# Shaping a nanobody against UPF0235 protein E2A64_00925

The binder covers a patch of strands and an adjoining helix on UPF0235 protein E2A64_00925, from Hyphomicrobiales. The target sequence may represent just one domain. All structures and effects on binding here are a model's predictions, presumably reasonable but not measured.

Target: MTRLEGRIRFEVRLTPNAGRDEVSGLGEDADGKPHLKIRVTAIPEKGKANKALIALLSKSLRVPKGAIAIVSGETNRVKTLEIEGQPAEIETALNELVAG

Starting nanobody: QVQLVESGGGLVQAGGSLRLSCAASGNFYGWGTMGWYRQTPGSQRELVATIVLAGNRPAGNTNYVDSVKGRFTISGDNAKNTVYLQMSSLKPEDTAVYYCNLKGQADGSDELKNYWGQGTQVTVSS

A model of the two together, with the target as the first chain:
């Protein structure tokens, strides 16, 4: 994840049409770059899966939906998200959510 | 800024076991991938196993090269900032220098940083 002024940027691998909504932990790409794995029950049509992704993260991290943006890869399985707020606080919340 | 120190290598008979340790020191935050690679003389380093970390804690998938599946286990201990490779059913072909590796965006940039230990020798005799 990347700390920016007033926000944090990270990658998500989204699996739509899943059995349940869940944050499934961290995965990695072929270069070893980590990403957050997320499953949603919503189908991958008309932004439904992206909307469910934002809703799940809003609830799990206790941040407003309006603070969460998909800044790249809206139609791709791997997406880049930004969350507005204090980067250290958001990082702590993300790490607690995935640590198990 | 991050330093990796491997330990636990040595000489072992075929069929035996060893536990490698990789202690990390320095400041690492965010998400990272820690792993073990091995190398024989004249060859490239080969991936052996990886584990994904959030800060210094295990937080995601493990991954193994096919030749070690079922024999090697990667794990972490967040209290000690240490990742382990438990090696069982060792074979002469497992003989190599084993390197600990940490990949991540530790400085808050988009640049993927790559840290290596100095290596520990594992020798499996028949």
């Amino acid at each position: 994840m990347t700390r920016l002024e007033g926000r944090i940027r990270f990658e998500v691998r989204l699996t739509p049409n899943a059995g349940r909504d869940e944050v499934s932990g961290l995965g990695e790409d072929a270069d070893g770059k980590p990403h957050l794995k997320i499953r949603v029950t919503a189908i991958p049509e008309k932004g439904k899966a992206n909307k469910a992704l934002i809703a799940l993260l809003s609830k799990s991290l206790r941040v407003p939906k309006g603070a969460i943006a998909i800044v790249s890869g809206e139609t791709n399985r791997v997406k880049t998200l930004e969350i507005e707020g204090q980067p250290a606080e958001i990082e702590t919340a993300l790490n607690e959510l995935v640590a198990g | 800024q991050v330093q990796l120190v491997e330990s636990g290598g040595g000489l072992v008979q075929a069929g035996g076991s060893l536990r490698l340790s990789c202690a990390a020191s320095g400041n690492f935050y965010g998400w990272g991938t820690m792993g073990w690679y091995r190398q024989t003389p004249g060859s490239q380093r080969e991936l052996v196993a990886t584990i994904v970390l959030a800060g210094n804690r295990p937080a995601g998938n493990t991954n193994y090269v096919d030749s070690v599946k079922g024999r090697f286990t990667i794990s972490g201990d967040n209290a000690k900032n240490t990742v382990y490779l438990q090696m069982s059913s060792l074979k002469p072909e497992d003989t190599a220098v084993y390197y600990c590796n940490l990949k991540g965006q530790a400085d808050g940039s988009d640049e993927l940083k790559n840290y290596w230990g100095q290596g520990t020798q594992v020798t499996v005799s028949s």

Numbering runs sequentially along each chain, without an antibody numbering scheme. Each trial mutates the incumbent, the best design so far, and is compared with it. Mutated residues belong to the binder, and the residues they contact belong to the target.

## Trial 1

What does Arg57Pro do in CDR2, where the arginine rests against the target's helix at Ala99?

The variant underperforms in silico and is dropped. It has no reliable pose, so the cause is uncertain, but proline may restrict the loop's shape as well as remove a long side chain.

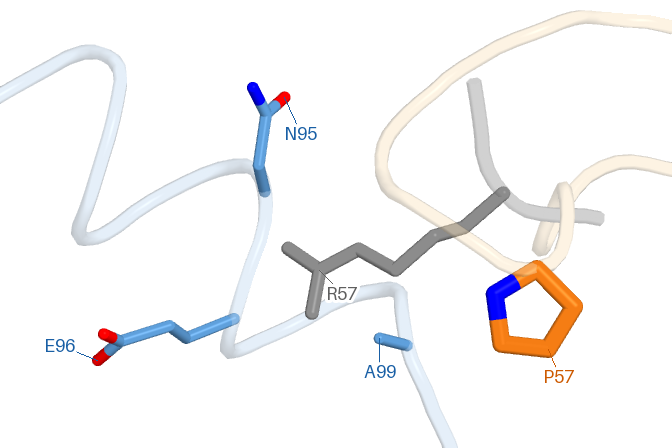
Arg57Pro near target Asn95, Glu96 and Ala99, with the old side chain gray, the new one orange and target residues blue. Each close-up shows one of several predicted models, with close polar atoms joined by dashes; the description keeps to bonds found in a majority of the models.

## Trial 2

How does Gly108Trp fare in CDR3, where the glycine forms a backbone-to-backbone hydrogen bond with target Arg3?

Predicted affinity is about unchanged, and the incumbent stays. The tryptophan lies against Arg3, but the backbone bond disappears, as does binder Thr33's packing on target Glu28. Gains and losses may cancel.

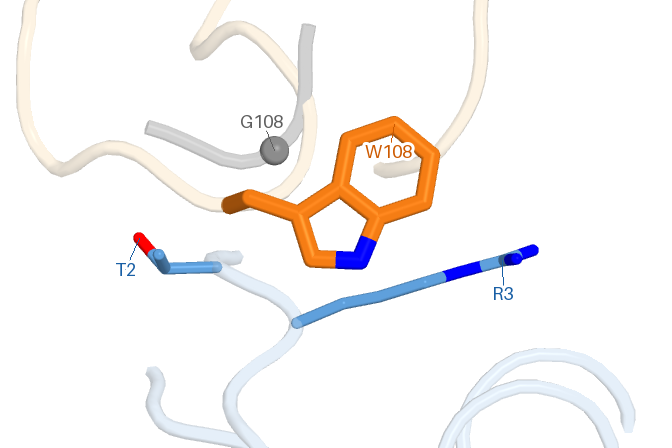
Gly108Trp with target Thr2 and Arg3.

## Trial 3

What follows from Trp31Tyr in CDR1? The tryptophan contacts target Met1, Phe10, Leu26, Pro34, His35, Leu36 and Leu94, and hydrogen-bonds to Asn95.

The predicted effect is negative, and tryptophan stays. The model cannot place this variant with confidence. A single ring may be too small for this largely hydrophobic pocket between strands and helix.

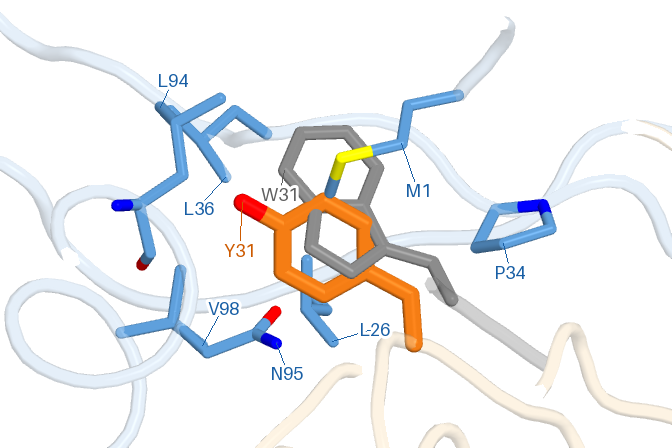
Trp31Tyr among target residues including Leu26, Pro34, Leu94 and Asn95.

## Trial 4

What about Trp31Ile, which offers the same pocket a branched aliphatic side chain?

It is computed to be unfavorable and is discarded, again without a dependable pose. Isoleucine is hydrophobic, but it probably cannot match the indole's reach, and its side chain cannot hydrogen-bond to target Asn95.

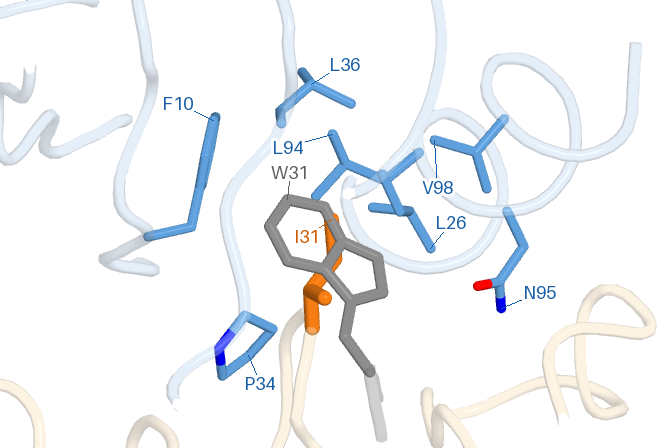
Trp31Ile with target Phe10, Leu26, Leu36, Leu94 and their neighbors.

## Trial 5

How does Gln105Thr affect CDR3, where the glutamine hydrogen-bonds to target Thr2?

The modelled interface improves, making this the new incumbent. Threonine bonds to the backbone of target Met1 instead. Binder Leu112 gains contact with target Asp31 and Lys33, and binder Val52 with target Pro34, while binder Thr33 stops packing against target Glu28. The shorter side chain may let the loop settle closer.

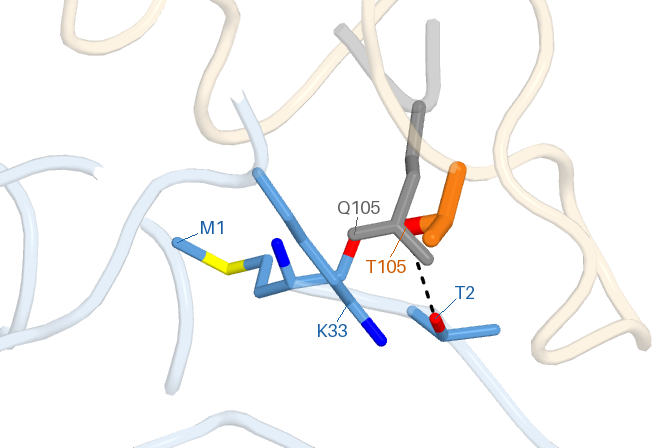
Gln105Thr beside target Met1, Thr2 and Lys33.

## Trial 6

What comes of Thr33Lys + Gly108Arg + Ser109Gly? In CDR1, Thr33 hydrogen-bonds to target Glu28 and the backbone of target Gly32. In CDR3, the backbones of Gly108 and Ser109 bond to target Arg3 and Thr2, respectively.

Predicted affinity falls, and the set is rejected. The new lysine forms a salt bridge with Glu28, but binder Thr50 and Val52 lose their contacts with that glutamate. Arg108 and Gly109 only graze the target's N-terminus. The lost bonds may outweigh the new charge pair, though no single mutation can be blamed.

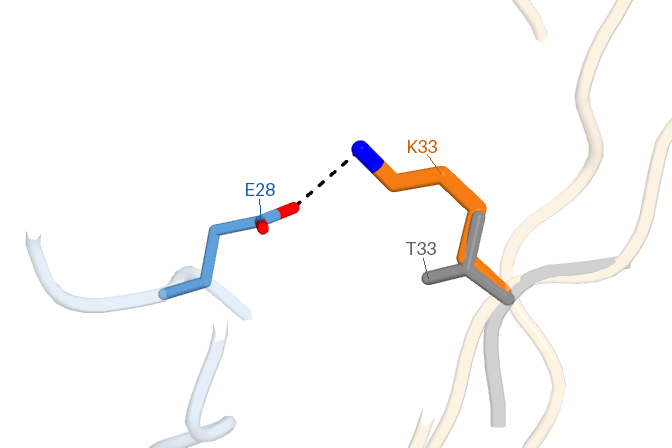
Thr33Lys with target Glu28, the old binder overlaid on the new pose.

## Trial 7

Where does Tyr29Asp + Trp31Lys + Gly108Tyr lead? Tyr29 in CDR1 leans on target Arg3, Trp31 fills the pocket, and Gly108 bonds to Arg3's backbone.

The variant underperforms badly in silico and is set aside. No trustworthy pose emerges. A charged lysine in the hydrophobic pocket is a plausible cause, but the other mutations may contribute.

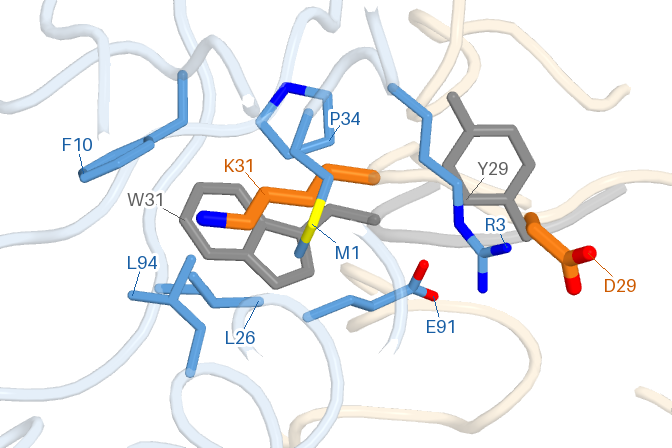
Trp31Lys and Tyr29Asp overlaid on the earlier design's pose, near target Arg3, Phe10, Leu26 and Glu91.

## Trial 8

What is the effect of Asp110Gln, at a CDR3 position that forms a salt bridge with target Arg9?

The predicted effect is neutral, so aspartate remains. Glutamine hydrogen-bonds to the same arginine, suggesting that an uncharged polar partner serves about as well.

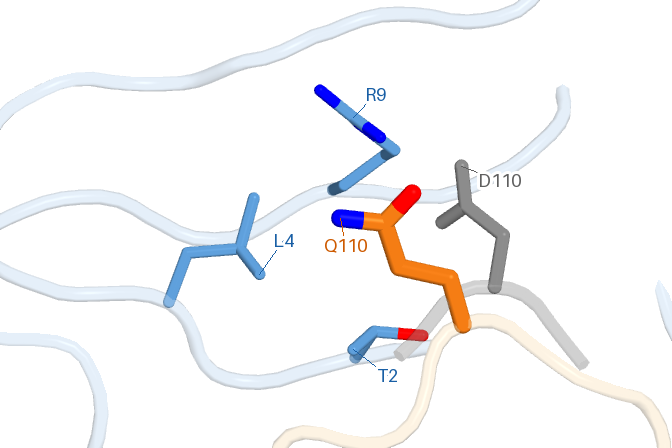
Asp110Gln with target Thr2, Leu4 and Arg9.

## Trial 9

What does Gly32Tyr do in CDR1, where the binder's glycine only brushes target Pro34?

It outperforms the incumbent in silico and takes its place. Tyrosine also makes little contact with Pro34. Elsewhere, binder Asp110 gains a backbone hydrogen bond to target Lys33, and binder Thr33 loses its bond to target Glu28. These contacts do not clearly explain the gain; replacing a flexible glycine may steady the loop.

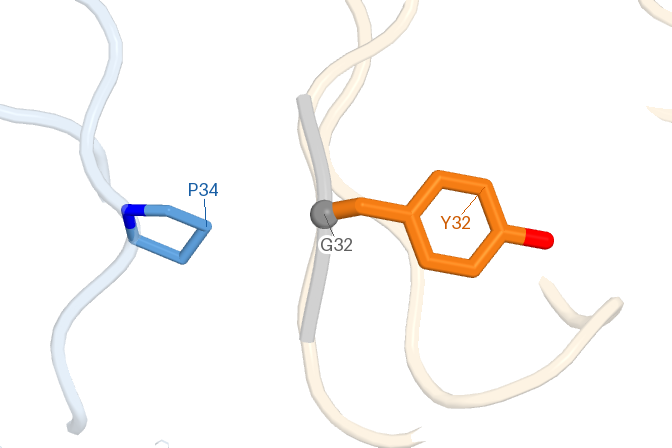
Gly32Tyr next to target Pro34.

## Trial 10

How does Tyr29His compare, given that the tyrosine lies against target Arg3?

Predicted affinity holds about level, and the mutation is not kept. Histidine packs against Arg3 too, although binder Asp110 loses its backbone bond to target Lys33. Either ring seems adequate here.

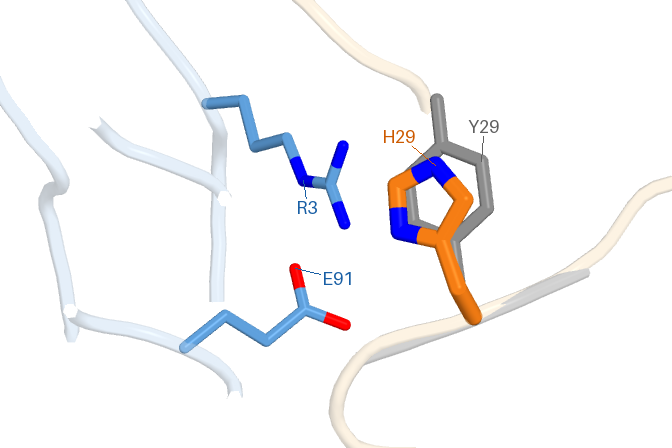
Tyr29His with target Arg3 and Glu91.

## Trial 11

What happens with Tyr29His + Gly104Leu + Ala106Pro? Tyr29 contacts target Arg3, while in CDR3 Gly104 has no consistent partner and Ala106 scarcely reaches target Thr2.

Predicted affinity rises sharply, and all three enter the incumbent. His29 packs against target Arg3 and Glu91 and hydrogen-bonds to the glutamate. Leu104 still has no regular partner. The backbones of binder Pro106 and Gly108 now bond to Thr2, and binder Asp107 bonds to Arg3's backbone. Binder Thr105 and Asp110 give up their bonds to target Met1 and Thr2, respectively.

Leucine and proline may stiffen CDR3 in a shape that suits the target's first strand. Tyr29His alone was neutral, which points to the CDR3 pair or the combination, without isolating either new mutation.

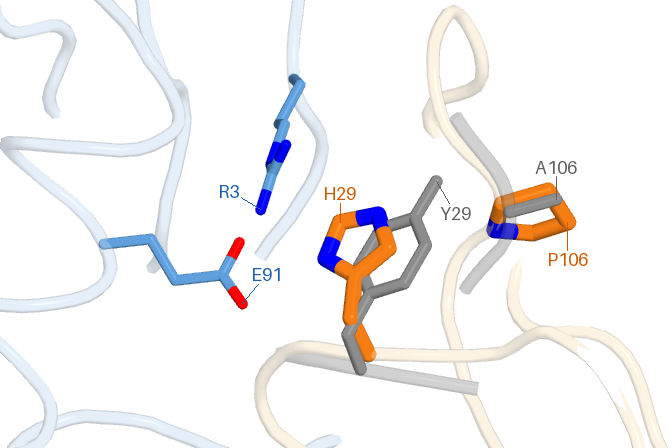
Tyr29His and Ala106Pro, with target Arg3 and Glu91.

## Trial 12

How does this incumbent respond to Trp31Leu? The tryptophan still spans the pocket and bonds to target Asn95.

The modelled interface deteriorates greatly, so tryptophan is retained. Leucine touches target Phe10, Leu26, Pro34, His35 and Leu36, but misses Met1, Leu94 and Asn95. Binder Ala54 and Arg57 pick up contacts with Asn95, yet binder Ala59 and Asn61 lose their backbone pairing with Leu26. An underfilled pocket seems to shift the wider interface.

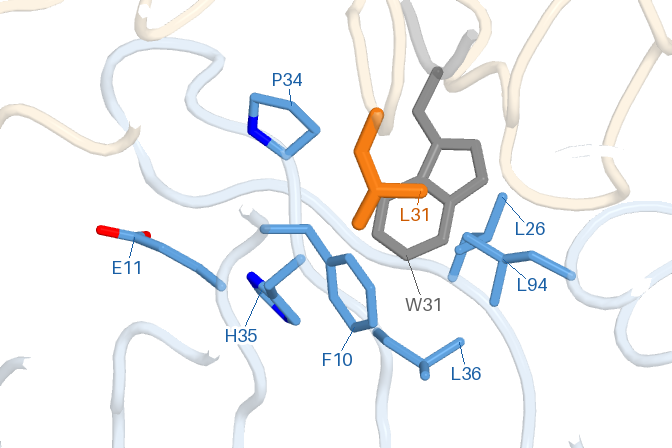
Trp31Leu among target residues including Phe10, Leu26, Pro34 and Leu36.

## Trial 13

What results from His29Asn + Trp31Asp + Val52His? His29 contacts target Arg3 and Glu91, Trp31 occupies the pocket, and Val52 in CDR2 sits against target Leu26, Glu28 and Pro34.

The combination is computed to be strongly unfavorable and is dropped. With no reliable pose, the effects cannot be separated, though burying a small, charged aspartate among hydrophobic residues is probably costly.

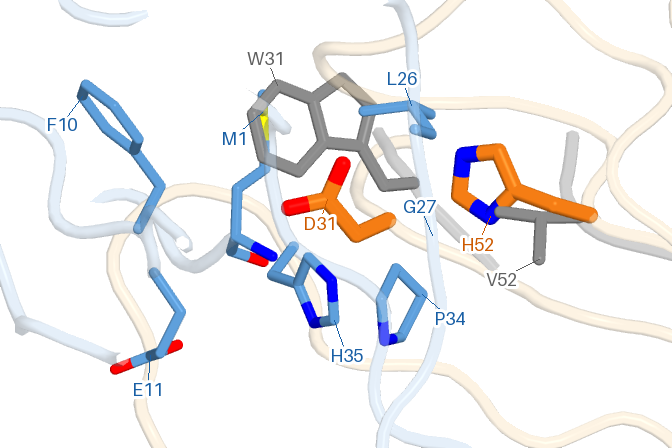
Trp31Asp and Val52His overlaid on the earlier design's pose, near target Phe10, Leu26 and Pro34.

## Trial 14

And Trp31Asp + Thr50Ile + Asp107Gly? Besides the pocket tryptophan, this changes Thr50 in CDR2, which hydrogen-bonds to target Glu28, and Asp107, which packs against target Arg3 and bonds to its backbone.

The predicted effect is strongly negative, and the incumbent stands. The pose is again uncertain. Aspartate in the pocket is a suspect shared with the previous trial, but the other two mutations also remove hydrogen-bonding side chains.

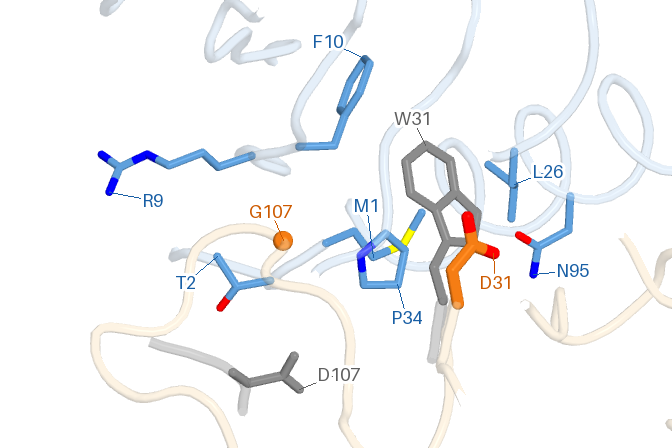
Trp31Asp and Asp107Gly overlaid on the earlier design's pose, near target Thr2, Phe10, Leu26 and Asn95.

## Trial 15

What does Thr105Asp change, now that the threonine only skims target Met1, Thr2 and Lys33?

Predicted affinity falls steeply, and threonine stays. Aspartate forms a salt bridge with target Lys33, but binder Pro106 and Asp107 lose their bonds to target Thr2 and Arg3, and binder Lys103 leaves target Gly32. The charge pair may draw CDR3 away from the first strand.

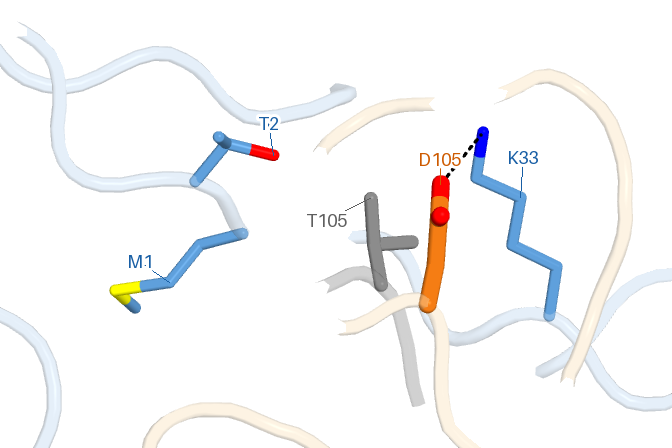
Thr105Asp with target Met1, Thr2 and Lys33.

## Trial 16

How about Glu111Gly, at a CDR3 position with no lasting target contact?

The variant performs about equally in silico and is not adopted. Glycine finds no steady partner either, so this side chain probably contributes little.

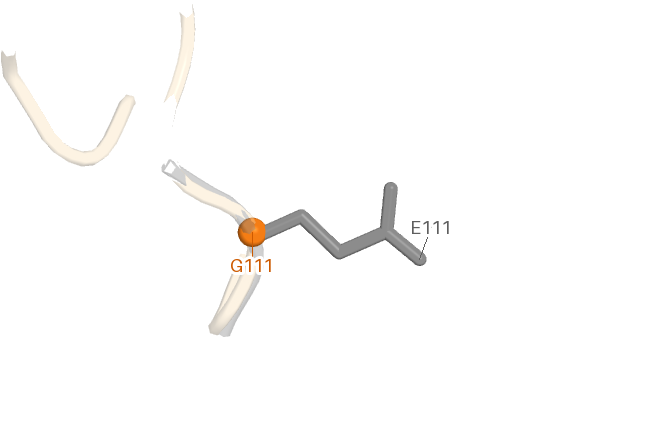
Glu111Gly, with no target residue close enough to draw.

## Trial 17

How does Tyr32Arg + Thr50Lys + Val52Phe fare? Tyr32 brushes target Pro34, Thr50 bonds to target Glu28, and Val52 contacts target Leu26, Glu28 and Pro34.

The modelled interface deteriorates, and none is carried forward. Arg32 stays peripheral, Lys50 forms a salt bridge with Glu28, and Phe52 trades Pro34 for target Gly27. Binder His29 and Trp31 gain contacts, but binder Gly30, Thr33 and Asn61 lose hydrogen bonds to target Glu91, Gly32 and Leu26, respectively. The larger side chains at 50 and 52 may crowd the strand, though their roles are not isolated.

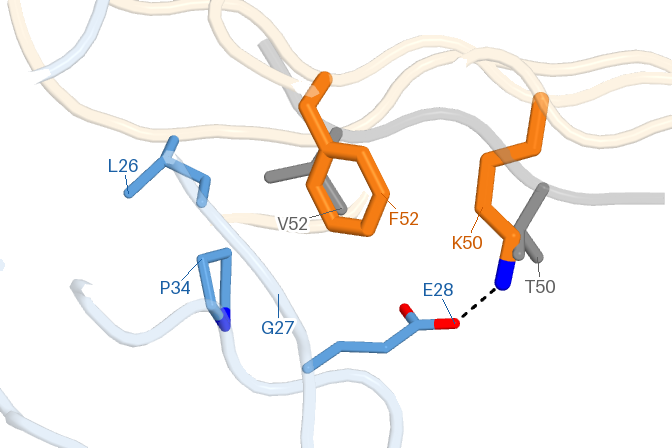
Val52Phe and Thr50Lys with target Leu26, Gly27, Glu28 and Pro34.

## Trial 18

What does Trp31Tyr do in the present incumbent, where tryptophan keeps its original pocket contacts?

It underperforms in silico, as it did earlier, and is discarded. This time there is a pose to read: tyrosine keeps much of the packing and bonds to the backbone of target Leu94, but loses Phe10, His35 and the hydrogen bond to Asn95. One ring apparently covers too little of the pocket.

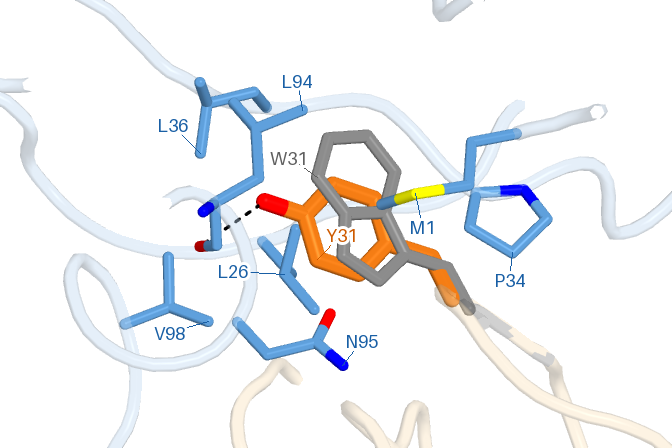
Trp31Tyr with target Met1, Leu26, Pro34, Leu36, Leu94, Asn95 and Val98.

## What this target wants

The best design comes from trial 11 and carries Tyr29His + Gly32Tyr + Gly104Leu + Gln105Thr + Ala106Pro. It far outperforms the starting nanobody in silico, with a confidently predicted interface.

Final nanobody: QVQLVESGGGLVQAGGSLRLSCAASGNFHGWYTMGWYRQTPGSQRELVATIVLAGNRPAGNTNYVDSVKGRFTISGDNAKNTVYLQMSSLKPEDTAVYYCNLKLTPDGSDELKNYWGQGTQVTVSS

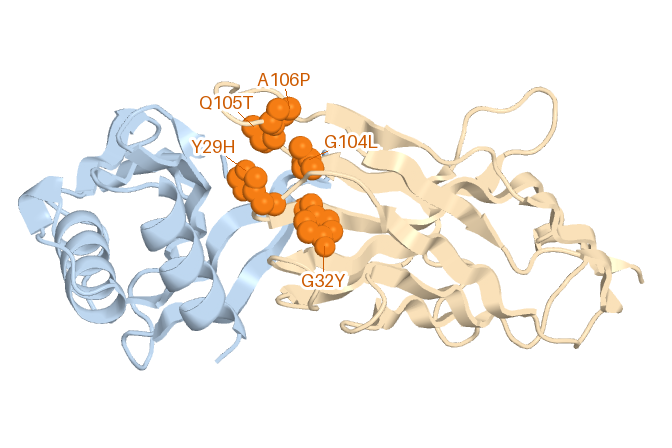
The final complex, with the target pale blue, the binder pale orange and side chains that differ from the start as orange spheres.

Above all, the predictions favor tryptophan at binder position 31, filling the hydrophobic pocket and bonding to target Asn95. Nearby, they favor tyrosine over glycine at binder position 32 and accept either tyrosine or histidine at 29.

Along target Leu26 to Glu28, the favored design keeps a small hydrogen-bonding Thr50, a compact hydrophobic Val52, and backbone pairing through Ala59 and Asn61. In CDR3, the predictions favor neutral Thr105 and, taken together, Leu104 and Pro106, with binder residues 106 to 109 hydrogen-bonding to target Thr2 and Arg3. Binder position 110 accepts aspartate or glutamine opposite target Arg9, and 111 tolerates losing its side chain.

The predictions argue against smaller or charged residues at binder position 31, proline at 57 and aspartate at 105. They also caution against adding salt bridges at the expense of existing hydrogen bonds: each variant that makes this trade, at target Glu28 or Lys33, underperforms in silico.